# Nanobody side chains against a Penicillium Y3-like domain

The target was the glycan binding protein Y3-like domain-containing protein from Penicillium.

Target sequence: MQISHLFTALLAMGLVSATPTEEAQIEERSCSGGKKWGDNRNVAIDHAGRWCSGNGGSEGYRAGQTKYGCYNLQFGNNKAEFWIQRKATTGGSLTSSQCNAYMQEQINNCERGGSGERNGWYFRADVNAGRCS

Starting nanobody, numbered sequentially along the chain: QVQLQESGGGLVQPGGSLRLSCAASGSISNPGLTGWYRQTPGNQRELVATIFSRGGTSYADSLKGRFTISRENAENTVYLQMNSLKPEDTAIYYCKYEKPGAGHTLQDYWGQGTQVTVSS

Predicted structure:
Amino acid sequence: MQISHLFTALLAMGLVSATPTEEAQIEERSCSGGKKWGDNRNVAIDHAGRWCSGNGGSEGYRAGQTKYGCYNLQFGNNKAEFWIQRKATTGGSLTSSQCNAYMQEQINNCERGGSGERNGWYFRADVNAGRCS
Amino acid sequence: QVQLQESGGGLVQPGGSLRLSCAASGSISNPGLTGWYRQTPGNQRELVATIFSRGGTSYADSLKGRFTISRENAENTVYLQMNSLKPEDTAIYYCKYEKPGAGHTLQDYWGQGTQVTVSS
């Protein structure tokens, strides 16, 4: 009788390994072709932080609104372009932390940039030749 | 200046298909962001689908799987393939180009719209 409680506890521990974080990160992702981040990857991450911290990427979005960021990269004649769109029929808001997580996910998981979707949001980080306007 | 011209709208029966086109004229130095929006009388324009400069796409959740946005860059033309049409898809469909500018801005250019009517 006491042994059955131990088995239940072990099963509970095994089930806890499937956290909400894993379910919350189940999303559609599409990695781009073309130019690589290369040595610019950490530069792009730093710029995503700037964009997300009061420079356009966070806070309120109207339904269907897209916000844009552009930063020149350190190596080569290259730029990073950031896009977030509220794809729902209602407005929404992103914290700086959420914005940053969305951008870093694309920069870190897509060698050449890419996009993802999560619960009413579309987000994208691109690496392109040229300079920001 | 960028000018957008939609075409391909019309009357179709429920379950039918239409293909909308958005042809851009003028100087487009960066494809930016092009999208389709729709509007019924008395309501705001609603996002339908978007295509980004690198070819990524985004769709309104209720339309995913029925509509496909695509681009032919050589002709500066964006398409919206609309399948399994329903009466609630009846609206004026607008093309929008969002041009990147200085200071993290986007400048909006709208087409004049094309009517889609889904009726038995």

Everything said here about binding comes from computed structures and outcomes, not from measurements.

## CDR3 and CDR1 along the target's strands

The first step swapped the binder's His104 to Ile and Leu106 to Ile, and predicted affinity was far lower than for the starting design, the initial baseline. His104 had lain against the target's Gly69, Cys70 and Tyr71, hydrogen bonding to Tyr71 and the Cys70 backbone. Isoleucine's side chain cannot make such bonds, and it met Asn55 and Tyr68 instead. Ile106 kept the target's Thr66 and Tyr68 but traded Trp83 for Lys67. Either swap could have been responsible, and neither was kept.

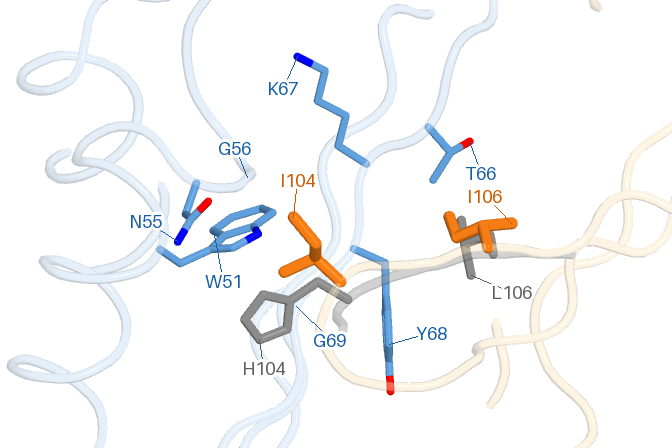
His104 to Ile and Leu106 to Ile near the target's Asn55, Thr66 and Tyr68, with old side chains gray, new ones orange and target residues blue. Each close-up shows one of several predicted models, with close polar atoms joined by dashes; some don't hold up in repeat predictions, and the text doesn't count them.

Next, the binder's Leu33 in CDR1 went to Trp, and the design ranked far lower. Leucine had rested on the target's Thr66 and Trp83. With tryptophan, the complex could not be modelled reliably, so no new contacts could be read. The large indole may simply not have fitted.

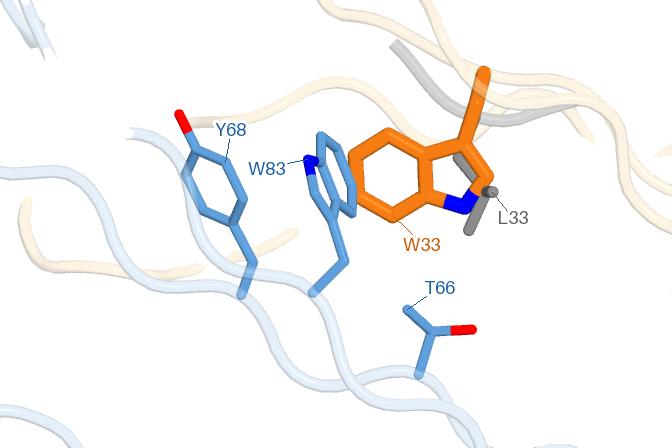
Leu33 to Trp, overlaid on the earlier pose, beside the target's Thr66, Tyr68 and Trp83.

Swapping Leu33 to Gly together with Leu106 to Val made the modelled interaction weaker. Both binder leucines had touched the target's Thr66 and Trp83. Glycine held no lasting contact, and the shorter valine reached only Tyr68. The binder's Glu98 gained a hydrogen bond to Thr66, but this apparently did not make up for the lost hydrophobic cover. The baseline stood.

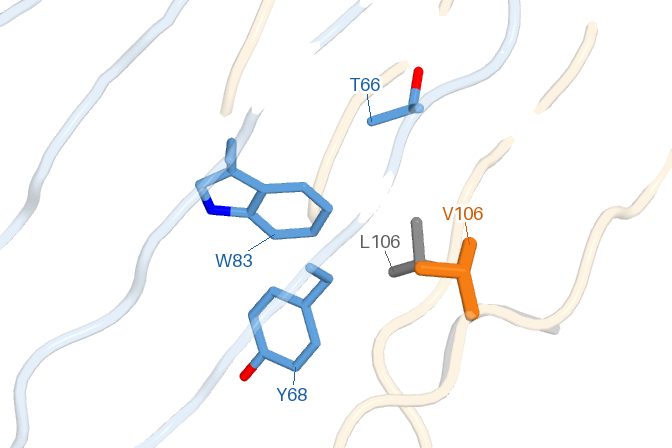
Leu106 to Val with the target's Thr66, Tyr68 and Trp83.

The binder's Asn30 to Ser and His104 to Phe were computed to be favorable as a pair, and became the new baseline. Position 30 had no persistent target contact before or after. Phe104 gave up histidine's hydrogen bonds but stayed against the target's Gly69, Cys70 and Tyr71, and added Trp51 and Tyr68. A nonpolar ring plausibly suited these aromatic neighbors, although the two swaps were not tested separately.

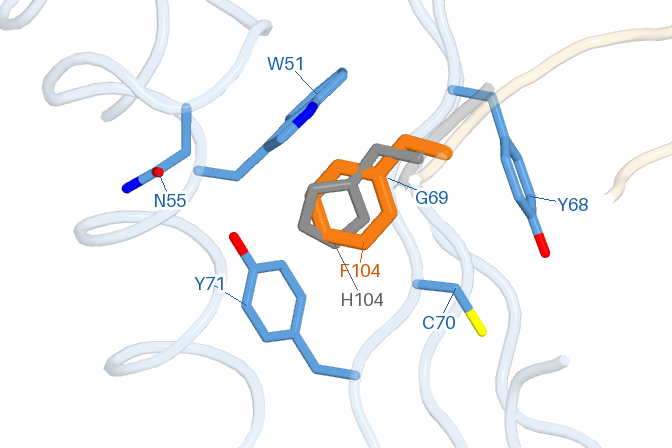
His104 to Phe among the target's Trp51, Tyr68, Gly69, Cys70 and Tyr71.

## CDR2 around the target's Gln85 and Tyr122

With the binder's Ser58 swapped to Thr, predicted affinity was higher, and this swap joined the baseline. Serine had hydrogen bonded to the target's Gln85 and touched Tyr122. Threonine did both and also nestled against Gln85, suggesting that its extra methyl group added useful contact while the hydroxyl kept its job. The binder's Gly55 gained a backbone hydrogen bond to the target's Arg124, while Leu47 lost touch with Gln85 and Tyr59 lost its backbone bond to Lys87.

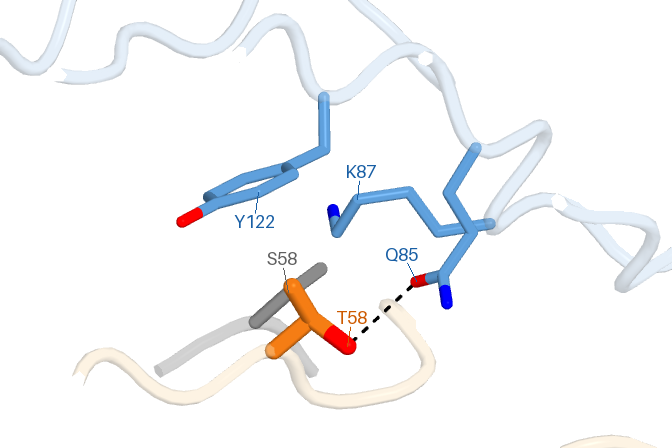
Ser58 to Thr beside the target's Gln85, Lys87 and Tyr122.

Changing the binder's Phe52 to Gly was computed to be strongly unfavorable. The ring had spanned the target's Trp83, Tyr122 and Arg124, and without it the prediction settled on no trustworthy arrangement. Phenylalanine can sit against both aromatic rings and the flat end of an arginine, so its removal probably took away an anchor.

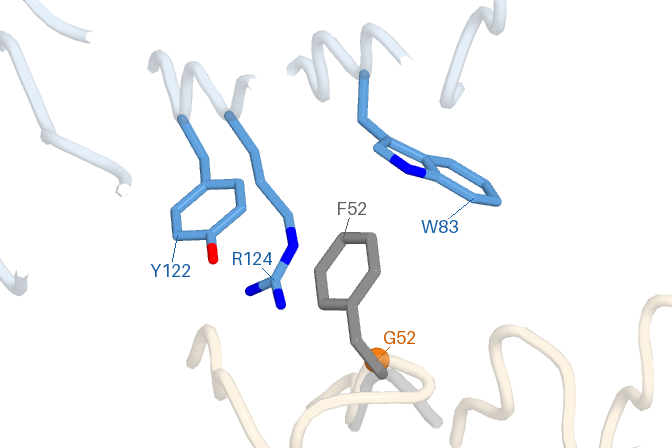
Phe52 to Gly, overlaid on the earlier pose, with the target's Trp83, Tyr122 and Arg124.

## CDR3 beside the target's Cys70

The following step paired the binder's Pro31 to Ser with Gly103 to Arg. The modelled interaction got stronger, and both were carried forward. Neither old residue had a consistent target contact, nor did Ser31. Arg103 formed a backbone-to-backbone hydrogen bond with the target's Cys70, while neighboring Phe104 exchanged its Cys70 contact for Asn55. Because the new bond used only main-chain atoms, any benefit from arginine may have come through loop shape rather than charge. Ser31 could also have contributed.

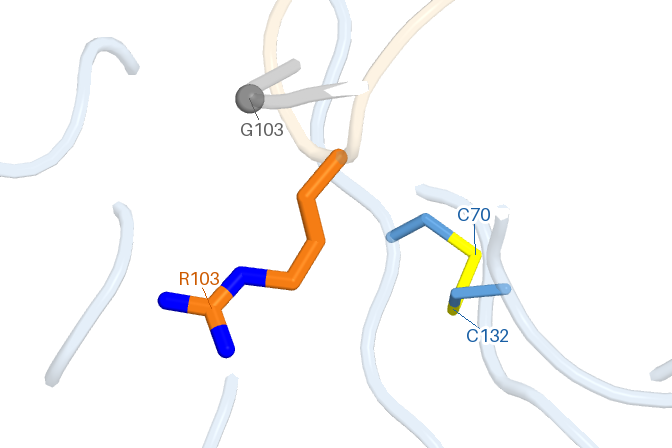
Gly103 to Arg near the target's Cys70 and Cys132.

When the binder's Phe104 alone was swapped to Ile, the design ranked lower than this baseline. Phenylalanine had lain against the target's Trp51, Asn55, Gly69 and Tyr71, whereas isoleucine only grazed these residues and Tyr68. Hydrophobicity alone was evidently not enough, and the breadth of a flat ring probably mattered.

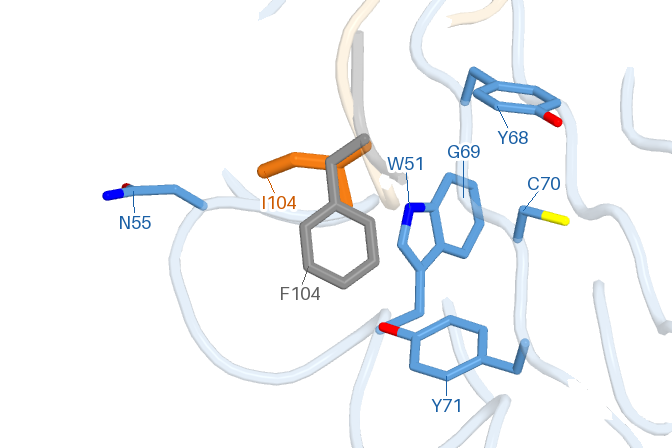
Phe104 to Ile among the target's Trp51, Asn55, Tyr68, Gly69 and Tyr71.

## The target's Gln85 and Trp83 and their surroundings

The binder's Thr50 to His, in CDR2, left predicted affinity much lower. Histidine preserved threonine's hydrogen bond to the target's Gln85 and added close contact with it. Elsewhere, however, the binder's Leu47 left the target's Gly64, and Gly55 lost its bond to Arg124. The binder's Arg54 gained a salt bridge to the target's Asp126 but came near the like-charged Arg124. The bulkier ring may have displaced its neighbors, a reminder to look beyond the swapped residue.

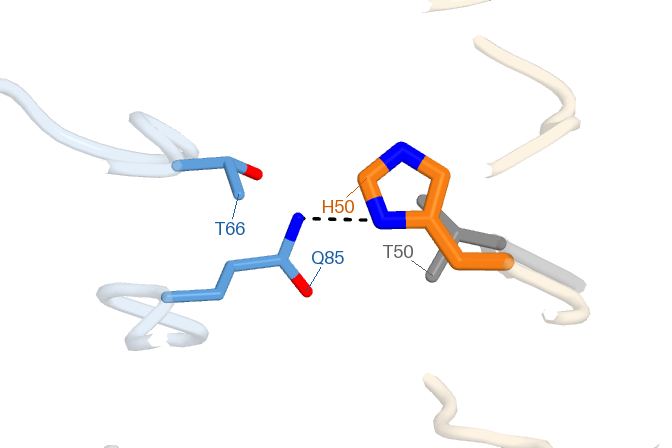
Thr50 to His with the target's Thr66 and Gln85.

Another step combined the binder's Phe104 to Tyr with Leu106 to Ala, and the modelled interaction became much weaker. Tyr104 touched the target's Asn55 and Gly56, having left Trp51, Gly69 and Tyr71. Ala106 maintained none of leucine's contacts with Thr66, Tyr68 and Trp83. The binder's Leu33 and Pro100 also came away from Trp83. Much of the hydrophobic contact was gone, though the cost could not be divided between the swaps.

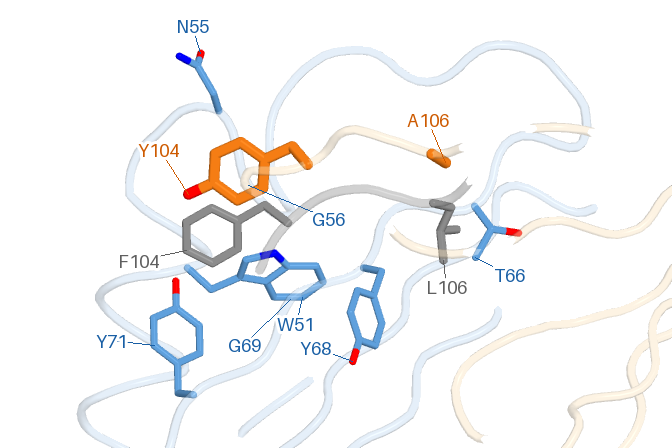
Phe104 to Tyr and Leu106 to Ala, with target residues including Trp51, Asn55, Gly56, Thr66 and Tyr68.

Swapping the binder's Leu33 to Phe and Arg103 to Ser gave a design that ranked far below the baseline. Phe33 still met the target's Thr66 and Trp83, but Ser103 lacked the backbone bond to Cys70. In CDR2, Phe52 and Gly55 both lost hold of the target's Arg124. Crowding at position 33, an altered CDR3 shape, or both might explain the drop.

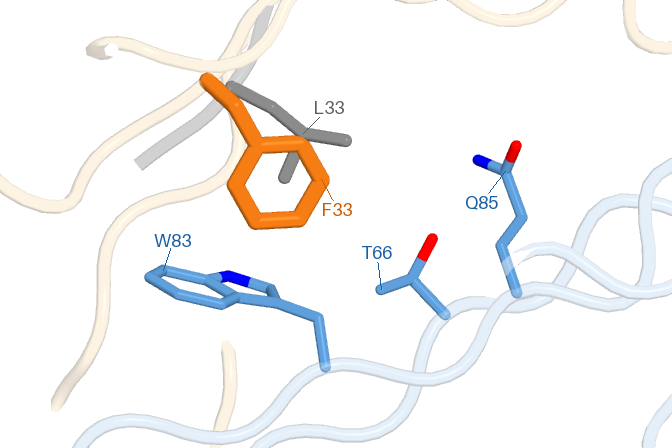
Leu33 to Phe beside the target's Thr66, Trp83 and Gln85.

The CDR1 pair Gly32 to Tyr and Leu33 to Ile was computed to be highly unfavorable. Gly32 had just brushed the target's Trp83, and tyrosine found no stable partner. Ile33 kept Trp83 but lost Thr66, and the binder's Gly55 again lost its bond to the target's Arg124. Isoleucine branches closer to the backbone than leucine and may have fitted less well, while replacing glycine may have restricted the loop.

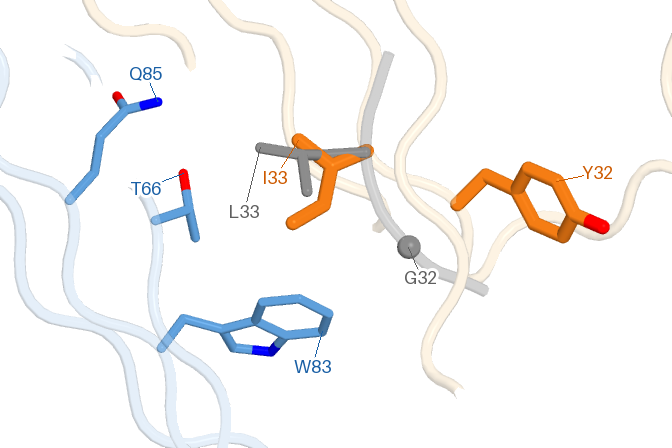
Leu33 to Ile and Gly32 to Tyr near the target's Thr66, Trp83 and Gln85.

Predicted affinity was also far lower with the binder's Phe52 to Ile and Leu106 to Ile. Ile52 retained only the target's Arg124, letting go of Trp83 and Tyr122. As in the first step, Ile106 touched Lys67 in place of Trp83. Both positions thus withdrew from the same tryptophan, which probably outweighed new polar contacts such as a hydrogen bond from the binder's Ser31 to the target's Glu81.

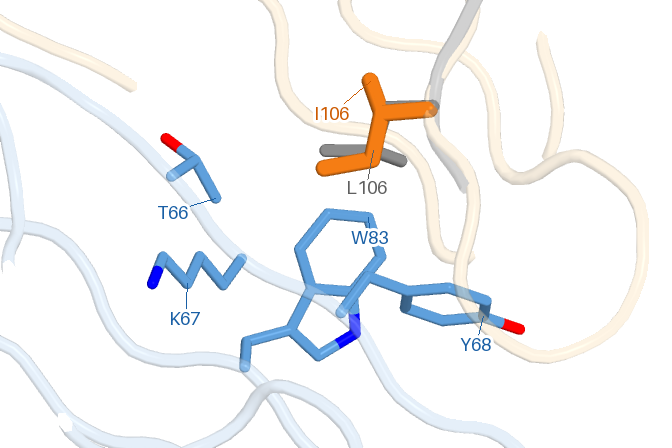
Leu106 to Ile with the target's Thr66, Lys67, Tyr68 and Trp83.

With the binder's Phe52 swapped to Thr and Phe104 to Tyr, the modelled interaction weakened sharply. This time Tyr104 stayed against the target's Trp51, Gly69 and Tyr71, and even hydrogen bonded to Tyr71. Thr52 reached only Arg124, and the binder's Thr50 lost its bond to the target's Gln85. Given the earlier glycine result, losing the ring at 52 seemed the likelier cause. Tyrosine at 104 was never tested alone.

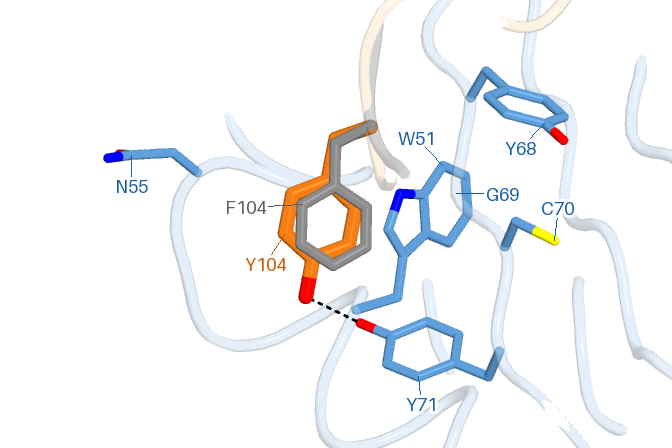
Phe104 to Tyr among the target's Trp51, Asn55, Gly69 and Tyr71.

In CDR2, Gly55 to Leu together with Thr58 to Pro ranked far lower, and the baseline was retained. The binder shifted on the target, and neither new residue kept a regular contact. Gone were Gly55's backbone bond to the target's Arg124 and Thr58's hold on Gln85 and Tyr122. Proline has no hydroxyl to offer Gln85, and both swaps restrict the backbone, so the loop may have been unable to keep its shape.

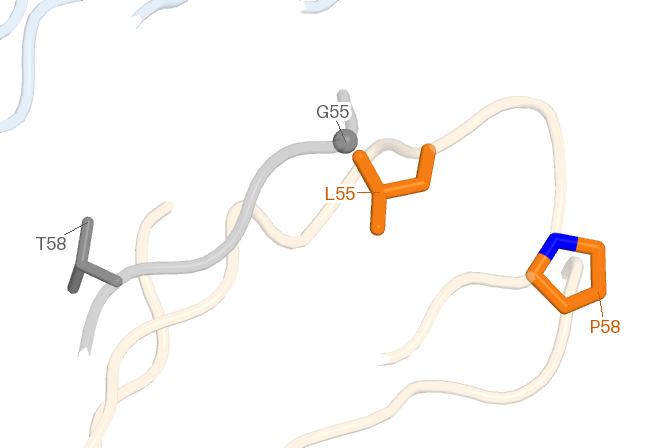
Thr58 to Pro and Gly55 to Leu, with the old binder overlaid on the new pose and no target residue near enough to draw.

## The whole interface

The best design carried Asn30 to Ser, Pro31 to Ser, Ser58 to Thr, Gly103 to Arg and His104 to Phe. Its predicted affinity was far higher than the starting design's, and its interface was modelled with confidence.

Final sequence: QVQLQESGGGLVQPGGSLRLSCAASGSISSSGLTGWYRQTPGNQRELVATIFSRGGTTYADSLKGRFTISRENAENTVYLQMNSLKPEDTAIYYCKYEKPGARFTLQDYWGQGTQVTVSS

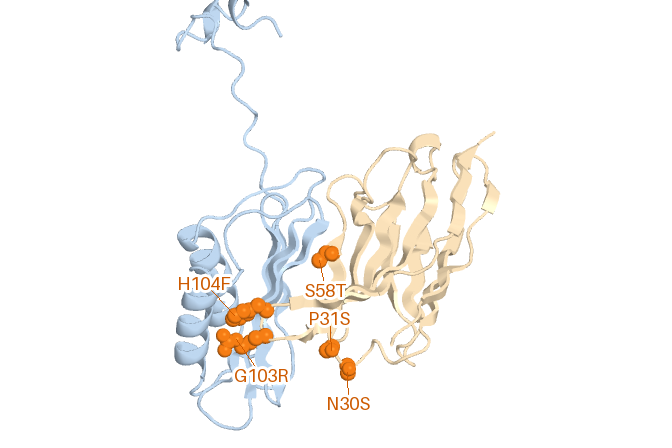
The final complex, with the target pale blue, the binder pale orange and side chains that differ from the start as orange spheres.

The predictions favor a binder that covers the target's Trp83 from several sides. Phe52 supplies an aromatic ring that also reaches the target's Tyr122 and Arg124, while Leu33, Pro100 and Leu106 cover the patch formed by Thr66, Tyr68 and Trp83. At binder position 104 they favor phenylalanine against the target's Trp51 and Tyr71, and at 50 and 58, small hydroxyl-bearing threonines facing Gln85. The favored design also has backbone bonds from Gly55 to the target's Arg124 and from Arg103 to Cys70, and a framework salt bridge from Asp61 to Lys87.

The predictions argue against tryptophan at binder position 33, histidine at 50, isoleucine at 104 and removal of the ring at 52. Other replacements of the two leucines, and of Gly55 and Thr58, also fared poorly, though only in pairs. New polar contacts did not rescue designs that lost their close fit around the target's Trp83.